Scientist: The target is a histidine kinase from Flavobacteriaceae, possibly a single domain of it: MTEQPNLSYIHQLSGGDKNFEEKLLIVLKHELPEEITQYRKNLKKKEFDAASSNIHKIKHKISILGLEKSYKVAEAYEDELREGNDDRAREFEEILRTMLAFIQQT

The starting nanobody is: QVQLQESGGGLVQPGGSLRLSCAASGFTFSDHSMYWVRQAPEKGLEWVSTISSSGKYIYYKDSVKGRFTVSRDNAKNTLYLQMNSLKPEDAAQYYCATLLRPSGRPGQYRGQGTQVTVSS

Structure prediction before any mutation:
């Protein structure tokens, strides 16, 4: 079964406070596209240390959206990039696309 | 080891001002959104303000808009809350908080808090 982004963790953290939940989500909607854009730019330039730092930020948002398997992929990829290995780039891009589609419809 | 340390609380008269600080360590502060929550006696935690990792996106609870200002200095790993025009209903223990994943699951982390008391 393919893992899907969800708001279960955000609901848990807000304690049912819809206003707080909404503000967390709005911050995510603003920050994630900017972080992804920066990651793609750095990867294209083969700036792997910078791209790894971008992944470090993005993986926290992966976790907030309940994507536990994708978080482990991001952790591995972050480390691999620091050593010059970009083999997971396509796999990671699919995770990013899934997250972007989710936040746009939410 | 993750640490959040709030300071700057105290006793003020209605209409007074306080500036709270939150010193952060043990994680990459500039990667995380931060928020202020507060708790009055016998009440649950109440969200006050959120600031994004870069500081670009800032939100407030309606009852504090125009009176409170959140800011951050990512070079100093410090979060601030400037509180002006304080009211008795603002009296509470104030906590800075963030979401971290130190043990494989995300969790909310808060400091010890700092007490704000507004004399009536």
């Amino acid at each position: 079964m393919t893992e899907q982004p969800n708001l279960s963790y955000i609901h848990q953290l807000s304690g049912g406070d819809k206003n707080f939940e909404e503000k967390l989500l709005i911050v995510l909607k603003h920050e994630l596209p900017e972080e992804i854009t920066q990651y793609r730019k750095n990867l294209k330039k083969k700036e792997f240390d910078a791209a790894s730092s971008n992944i470090h930020k993005i993986k926290h948002k992966i976790s907030i959206l309940g994507l536990e398997k994708s978080y482990k992929v991001a952790e591995a990829y972050e480390d691999e990039l620091r050593e010059g290995n970009d083999d997971r780039a396509r796999e990671f891009e699919e995770i990013l696309r899934t997250m972007l589609a989710f936040i746009q419809q939410t | 080891q993750v640490q959040l340390q709030e300071s700057g609380g105290g006793l003020v008269q209605p209409g007074g001002s306080l500036r709270l600080s939150c010193a952060a360590s043990g994680f990459t502060f500039s990667d995380h959104s931060m928020y202020w929550v507060r708790q009055a006696p016998e009440k649950g935690l109440e969200w006050v303000s959120t600031i994004s990792s870069s500081g670009k996106y800032i939100y407030y609870k309606d009852s504090v808009k125009g009176r409170f200002t959140v800011s951050r200095d990512n070079a100093k790993n410090t979060l601030y809350l400037q509180m002006n025009s304080l009211k008795p209903e603002d009296a509470a223990q104030y906590y800075c908080a963030t979401l971290l994943r130190p043990s494989g699951r995300p969790g909310q982390y808060r400091g010890q808090g700092t007490q704000v008391t507004v004399s009536s």

Colleague: All structures and binding outcomes here are computed predictions, not measurements.

Scientist: What does R101Y+P106I in the binder's CDR3 do?

Colleague: It is predicted to bind worse than the start, which remains the current lead. Y101 still touches target S63 and Y71, but loses arginine's hydrogen bond to S63 and salt bridge to E68. I106 keeps target Y9 and adds L13 and I64, apparently without compensating.

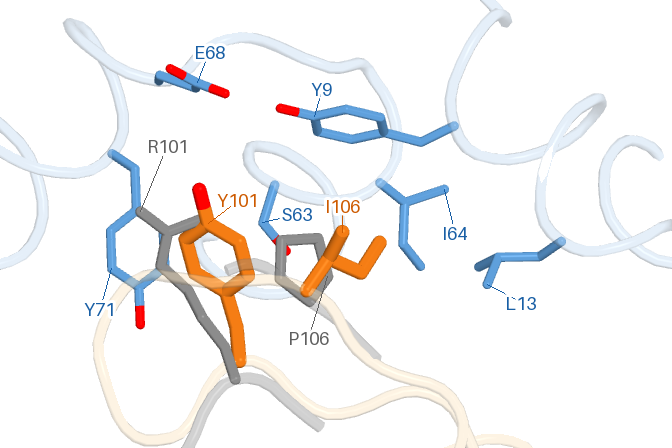
R101Y+P106I near target Y9, S63 and E68, with old side chains gray, new ones orange and target residues blue. The close-ups each come from a single predicted structure, whose polar contacts are dashed; the text follows the consensus of the predictions, so the two can differ.

Scientist: And D31S, in CDR1?

Colleague: Predicted binding is about the same, so D31 stays. Both side chains rest against target K57, suggesting that the charge contributes little in this pose.

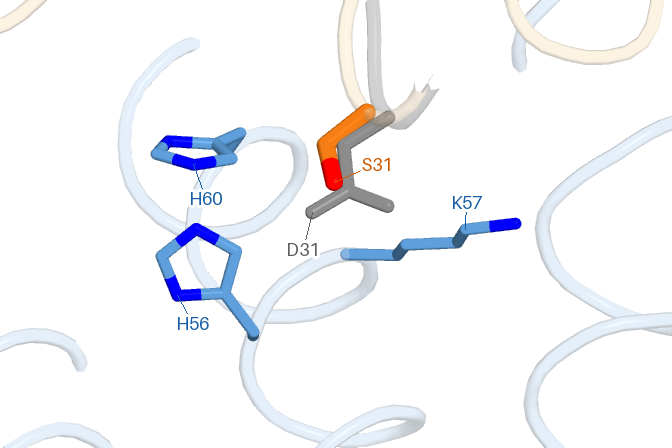
D31S beside target H56, K57 and H60.

Scientist: How about L99I in CDR3?

Colleague: This mutant outperforms the start in silico and becomes the current lead. Isoleucine keeps leucine's contacts with target L13 and I64 and also reaches L24. Branching closer to the backbone may suit this hydrophobic patch.

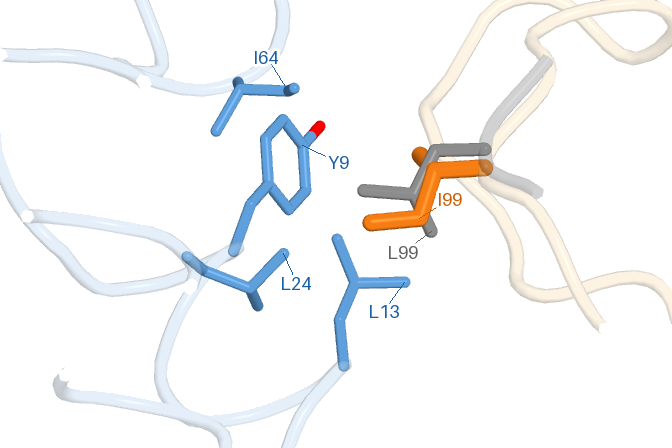
L99I among target L13, L24 and I64.

Scientist: What happens with S53Y in CDR2?

Colleague: It is predicted to bind far better and is carried forward. Serine's hydrogen bonds to target E31 give way to a tyrosine that lies against E31 and K57 and hydrogen-bonds to E35. Binder D31 now forms a salt bridge with K57, while binder S52 eases off E31. The ring probably helps by covering more surface and extending a hydroxyl farther.

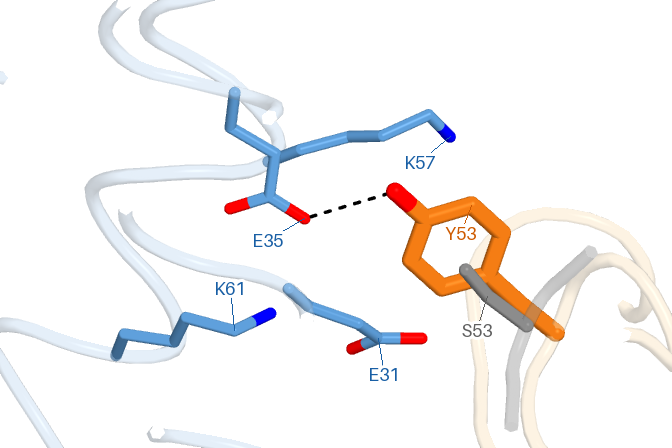
S53Y with target E31, E35 and K57.

Scientist: And T50E+R105K, in CDR2 and CDR3?

Colleague: That pair underperforms the current lead by a wide margin in silico. T50 only grazes target K23 and V27, whereas glutamate presses against both. K105 keeps arginine's contact with target Y9. Binder Y53 gains packing with target E35, and binder Y57 loses it with E34. Burying a charge beside valine may be costly, though neither swap is isolated.

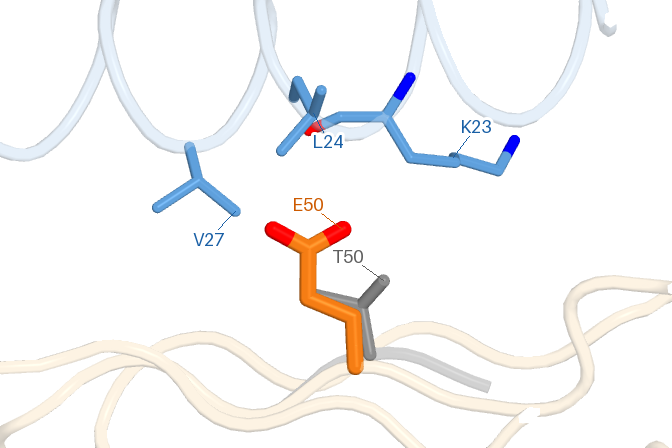
T50E near target K23, L24 and V27.

Scientist: What about S52W in CDR2?

Colleague: It is predicted to bind far worse. Serine sits just within reach of target V27 and E31, and tryptophan may be too large there. The mutant cannot be placed reliably, so its contacts are unknown.

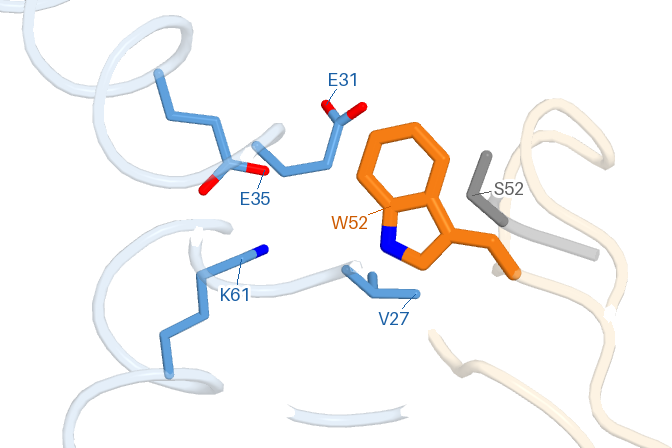
S52W with target V27 and E31.

Scientist: How does S33K+Y53M, across CDR1 and CDR2, fare?

Colleague: It heavily underperforms in silico, again without a dependable pose. Lysine puts a long, charged chain where serine skims target V27, and methionine lacks the hydroxyl that bonds to target E35. Either could be responsible.

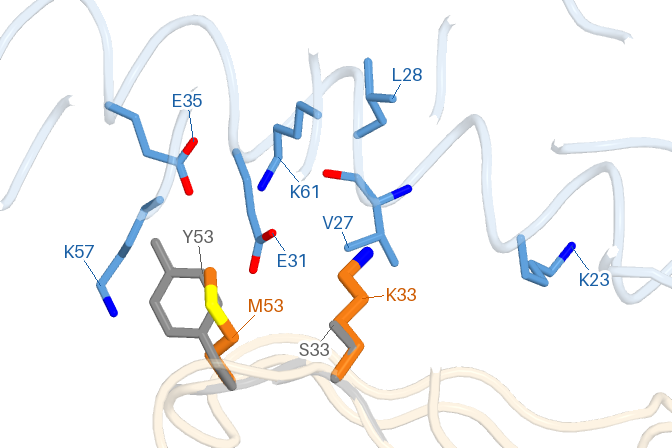
S33K+Y53M laid onto the earlier design's pose, near target V27, E31 and E35.

Scientist: And P102L+Q108L in CDR3?

Colleague: This mutant is predicted to bind better, so both swaps join the current lead. Position 108 trades a hydrogen bond to the backbone of target L13 for hydrophobic contact with F20, while binder I99 loses target L24. Neither proline nor leucine at 102 touches the target consistently. This comparison alone cannot assign the credit.

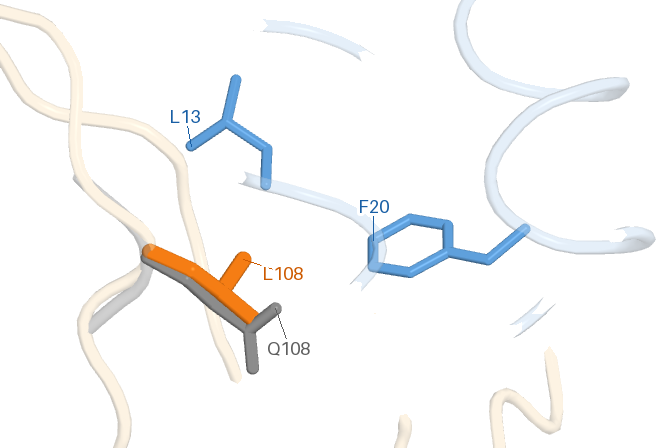
Q108L beside target L13 and F20.

Scientist: What does Y57H do in CDR2?

Colleague: It underperforms the current lead in silico. Tyrosine lies along target H30 and E31 and hydrogen-bonds to E34. Histidine keeps only H30, probably because it is too short to span all three.

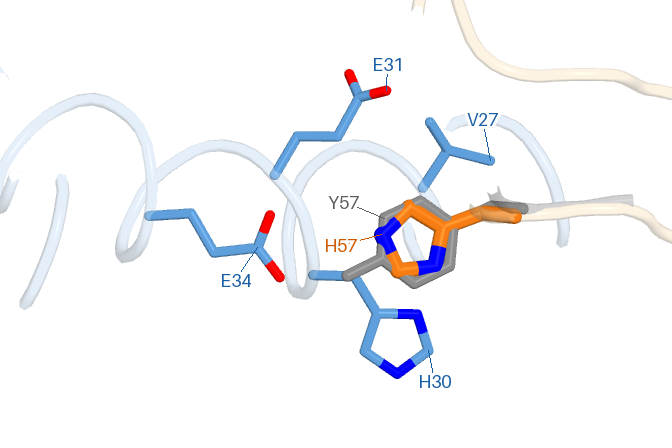
Y57H with target H30, E31 and E34.

Scientist: How about R101M+L108H in CDR3?

Colleague: It is predicted to bind far worse. Methionine touches target S63 and Y71 but gives up the S63 hydrogen bond and E68 salt bridge. Histidine leaves target F20 and merely brushes L13. Binder H32, Y53 and I99 gain packing with target H60, E35 and L24 respectively, which seems too little to offset those losses.

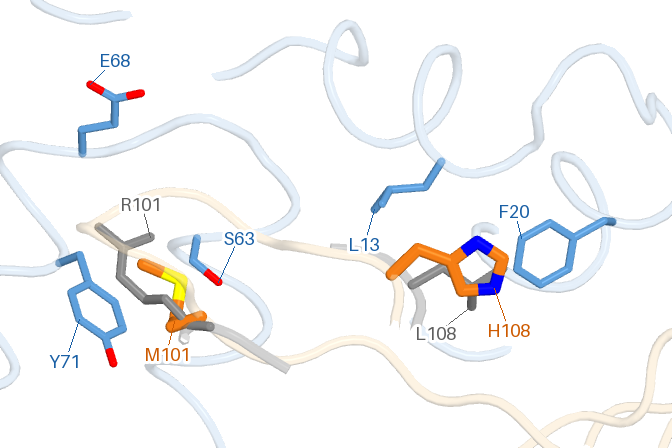
R101M+L108H near target F20, S63 and E68.

Scientist: And Y57D+Y59A in CDR2?

Colleague: In silico, it underperforms severely. D57 hydrogen-bonds to target H30 but loses E34 and brings a negative charge close to E31. A59 keeps target K23 while losing I26 and V27. Repulsion and lost aromatic surface probably both hurt, despite added packing between binder Y53 and target E35.

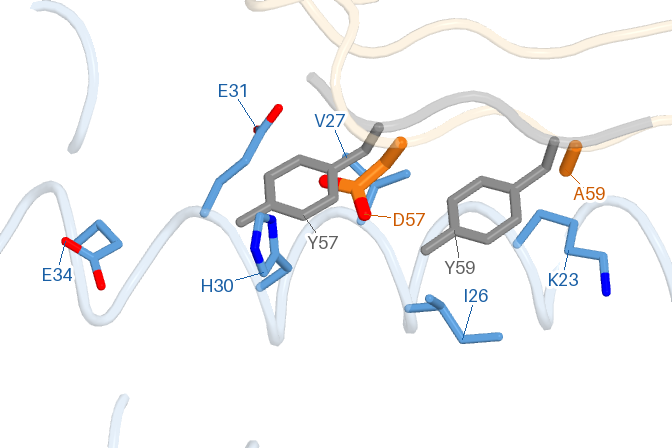
Y57D+Y59A along target I26, V27, H30, E31 and E34.

Scientist: What happens with S52M in CDR2?

Colleague: This mutant is predicted to bind far worse. Methionine makes fuller contact with target E31 than serine does, and binder S33 gains a hydrogen bond there. However, binder Y57 loses E31, Y59 loses target V27, and D31 loses a hydrogen bond to target H56. Together with tryptophan's result, this suggests that bulk at 52 disturbs the surrounding fit.

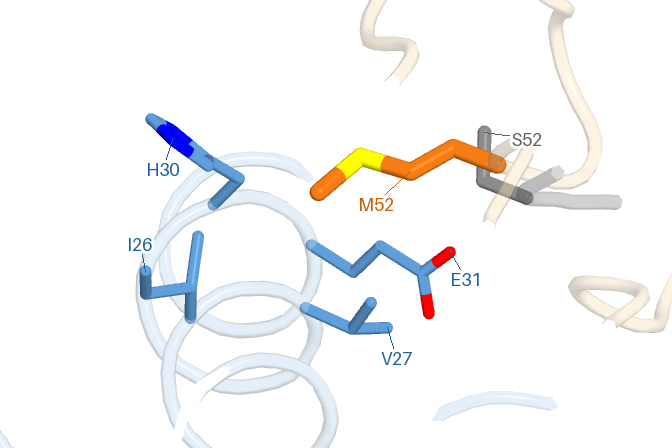
S52M beside target V27, H30 and E31.

Scientist: What about T50R+R101K, in CDR2 and CDR3?

Colleague: It greatly underperforms in silico and has no trustworthy pose. Arginine at 50 might crowd or repel target K23, and lysine might not reproduce R101's bonds to target S63 and E68, but both ideas are conjecture.

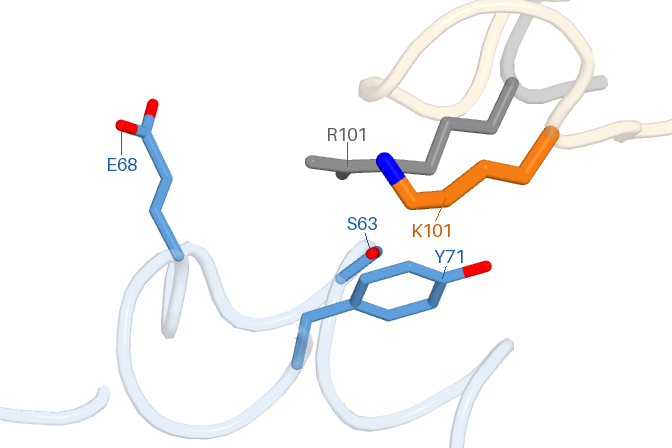
R101K with target S63, E68 and Y71.

Scientist: And P106F+G107L in CDR3?

Colleague: The pair is predicted to bind far worse. Position 106 moves from target Y9 to S63, while leucine at 107, like glycine, hardly reaches target L13. Binder I99 loses target I64, and binder R105 loses Y9. Proline restricts the backbone and glycine permits unusual turns, so replacing both may reshape the loop.

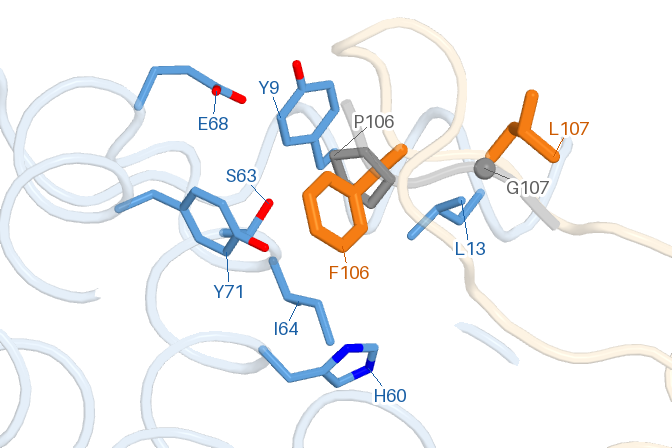
P106F+G107L among target Y9, L13, S63 and I64.

Scientist: How does Y53K in CDR2 compare?

Colleague: It roughly matches the current lead in silico, and Y53 stays. Lysine keeps target E31 and turns the E35 hydrogen bond into a salt bridge, but loses K57 and approaches positively charged K61. Binder D31 also loses its bond to target H56. Gains and costs plausibly cancel.

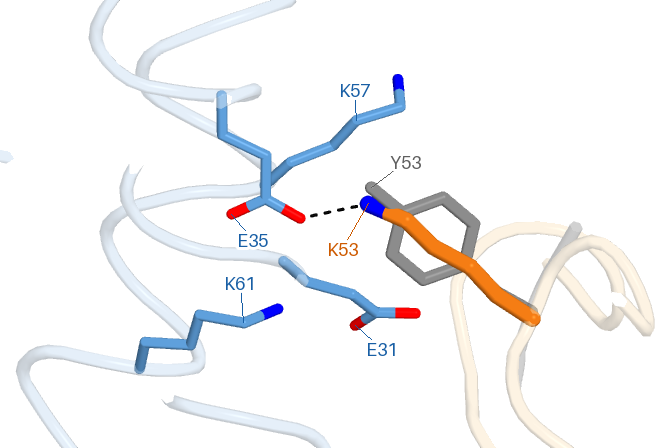
Y53K near target E31, E35 and K61.

Scientist: And K56R, also in CDR2?

Colleague: Predicted binding is essentially unchanged, so K56 stays. Both residues form a salt bridge with target E34, suggesting that either positive side chain serves.

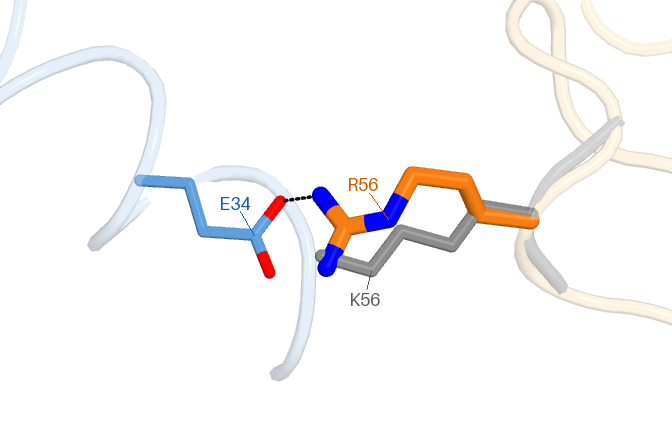
K56R beside target E34.

Scientist: What does L108Q in CDR3 do?

Colleague: It is predicted to bind about as well, and the current lead keeps L108. Glutamine gives up target F20 and restores the hydrogen bond to L13's backbone, while binder I99 regains target L24. Since this reversal retains P102L, that swap may account for the pair's earlier gain, though no direct contact explains it.

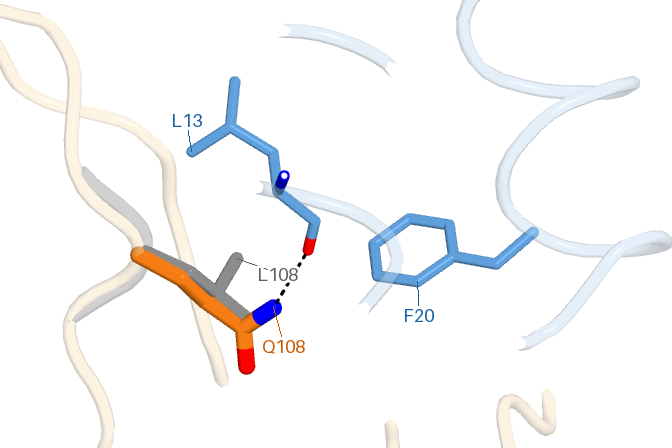
L108Q with target L13 and F20.

Scientist: Which design comes out best overall?

Colleague: S53Y+L99I+P102L+Q108L, which is predicted to bind far better than the start and has a confidently modelled interface. Its sequence is: QVQLQESGGGLVQPGGSLRLSCAASGFTFSDHSMYWVRQAPEKGLEWVSTISYSGKYIYYKDSVKGRFTVSRDNAKNTLYLQMNSLKPEDAAQYYCATILRLSGRPGLYRGQGTQVTVSS

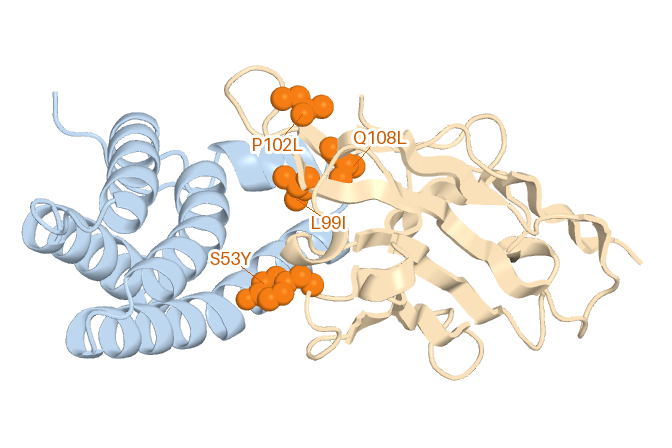
The final complex, with the target pale blue, the binder pale orange and side chains that differ from the start as orange spheres.

Scientist: So what does this target want from a binder?

Colleague: The predictions favor long side chains that can donate hydrogen bonds to the target's acidic E31, E34 and E35: tyrosine or lysine at binder position 53, lysine or arginine at 56, and tyrosine at 57. They also favor keeping binder R101 against target S63 and E68, although its replacements all come paired with other swaps. Binder D31 pairs with target H56 and K57.

For the nonpolar surface, they favor isoleucine at 99 against target L13 and I64. Binder Y59 covers target I26 and V27, and binder Y35 and framework W47 meet target F20. Position 108 accepts leucine or glutamine, with leucine retained at 102.

They disfavor bulk at 52 and shorter side chains at 57. On the less certain evidence of paired swaps, they also argue against charges at 33 or 50, trimming Y59, and replacing P106 and G107 with large hydrophobic residues.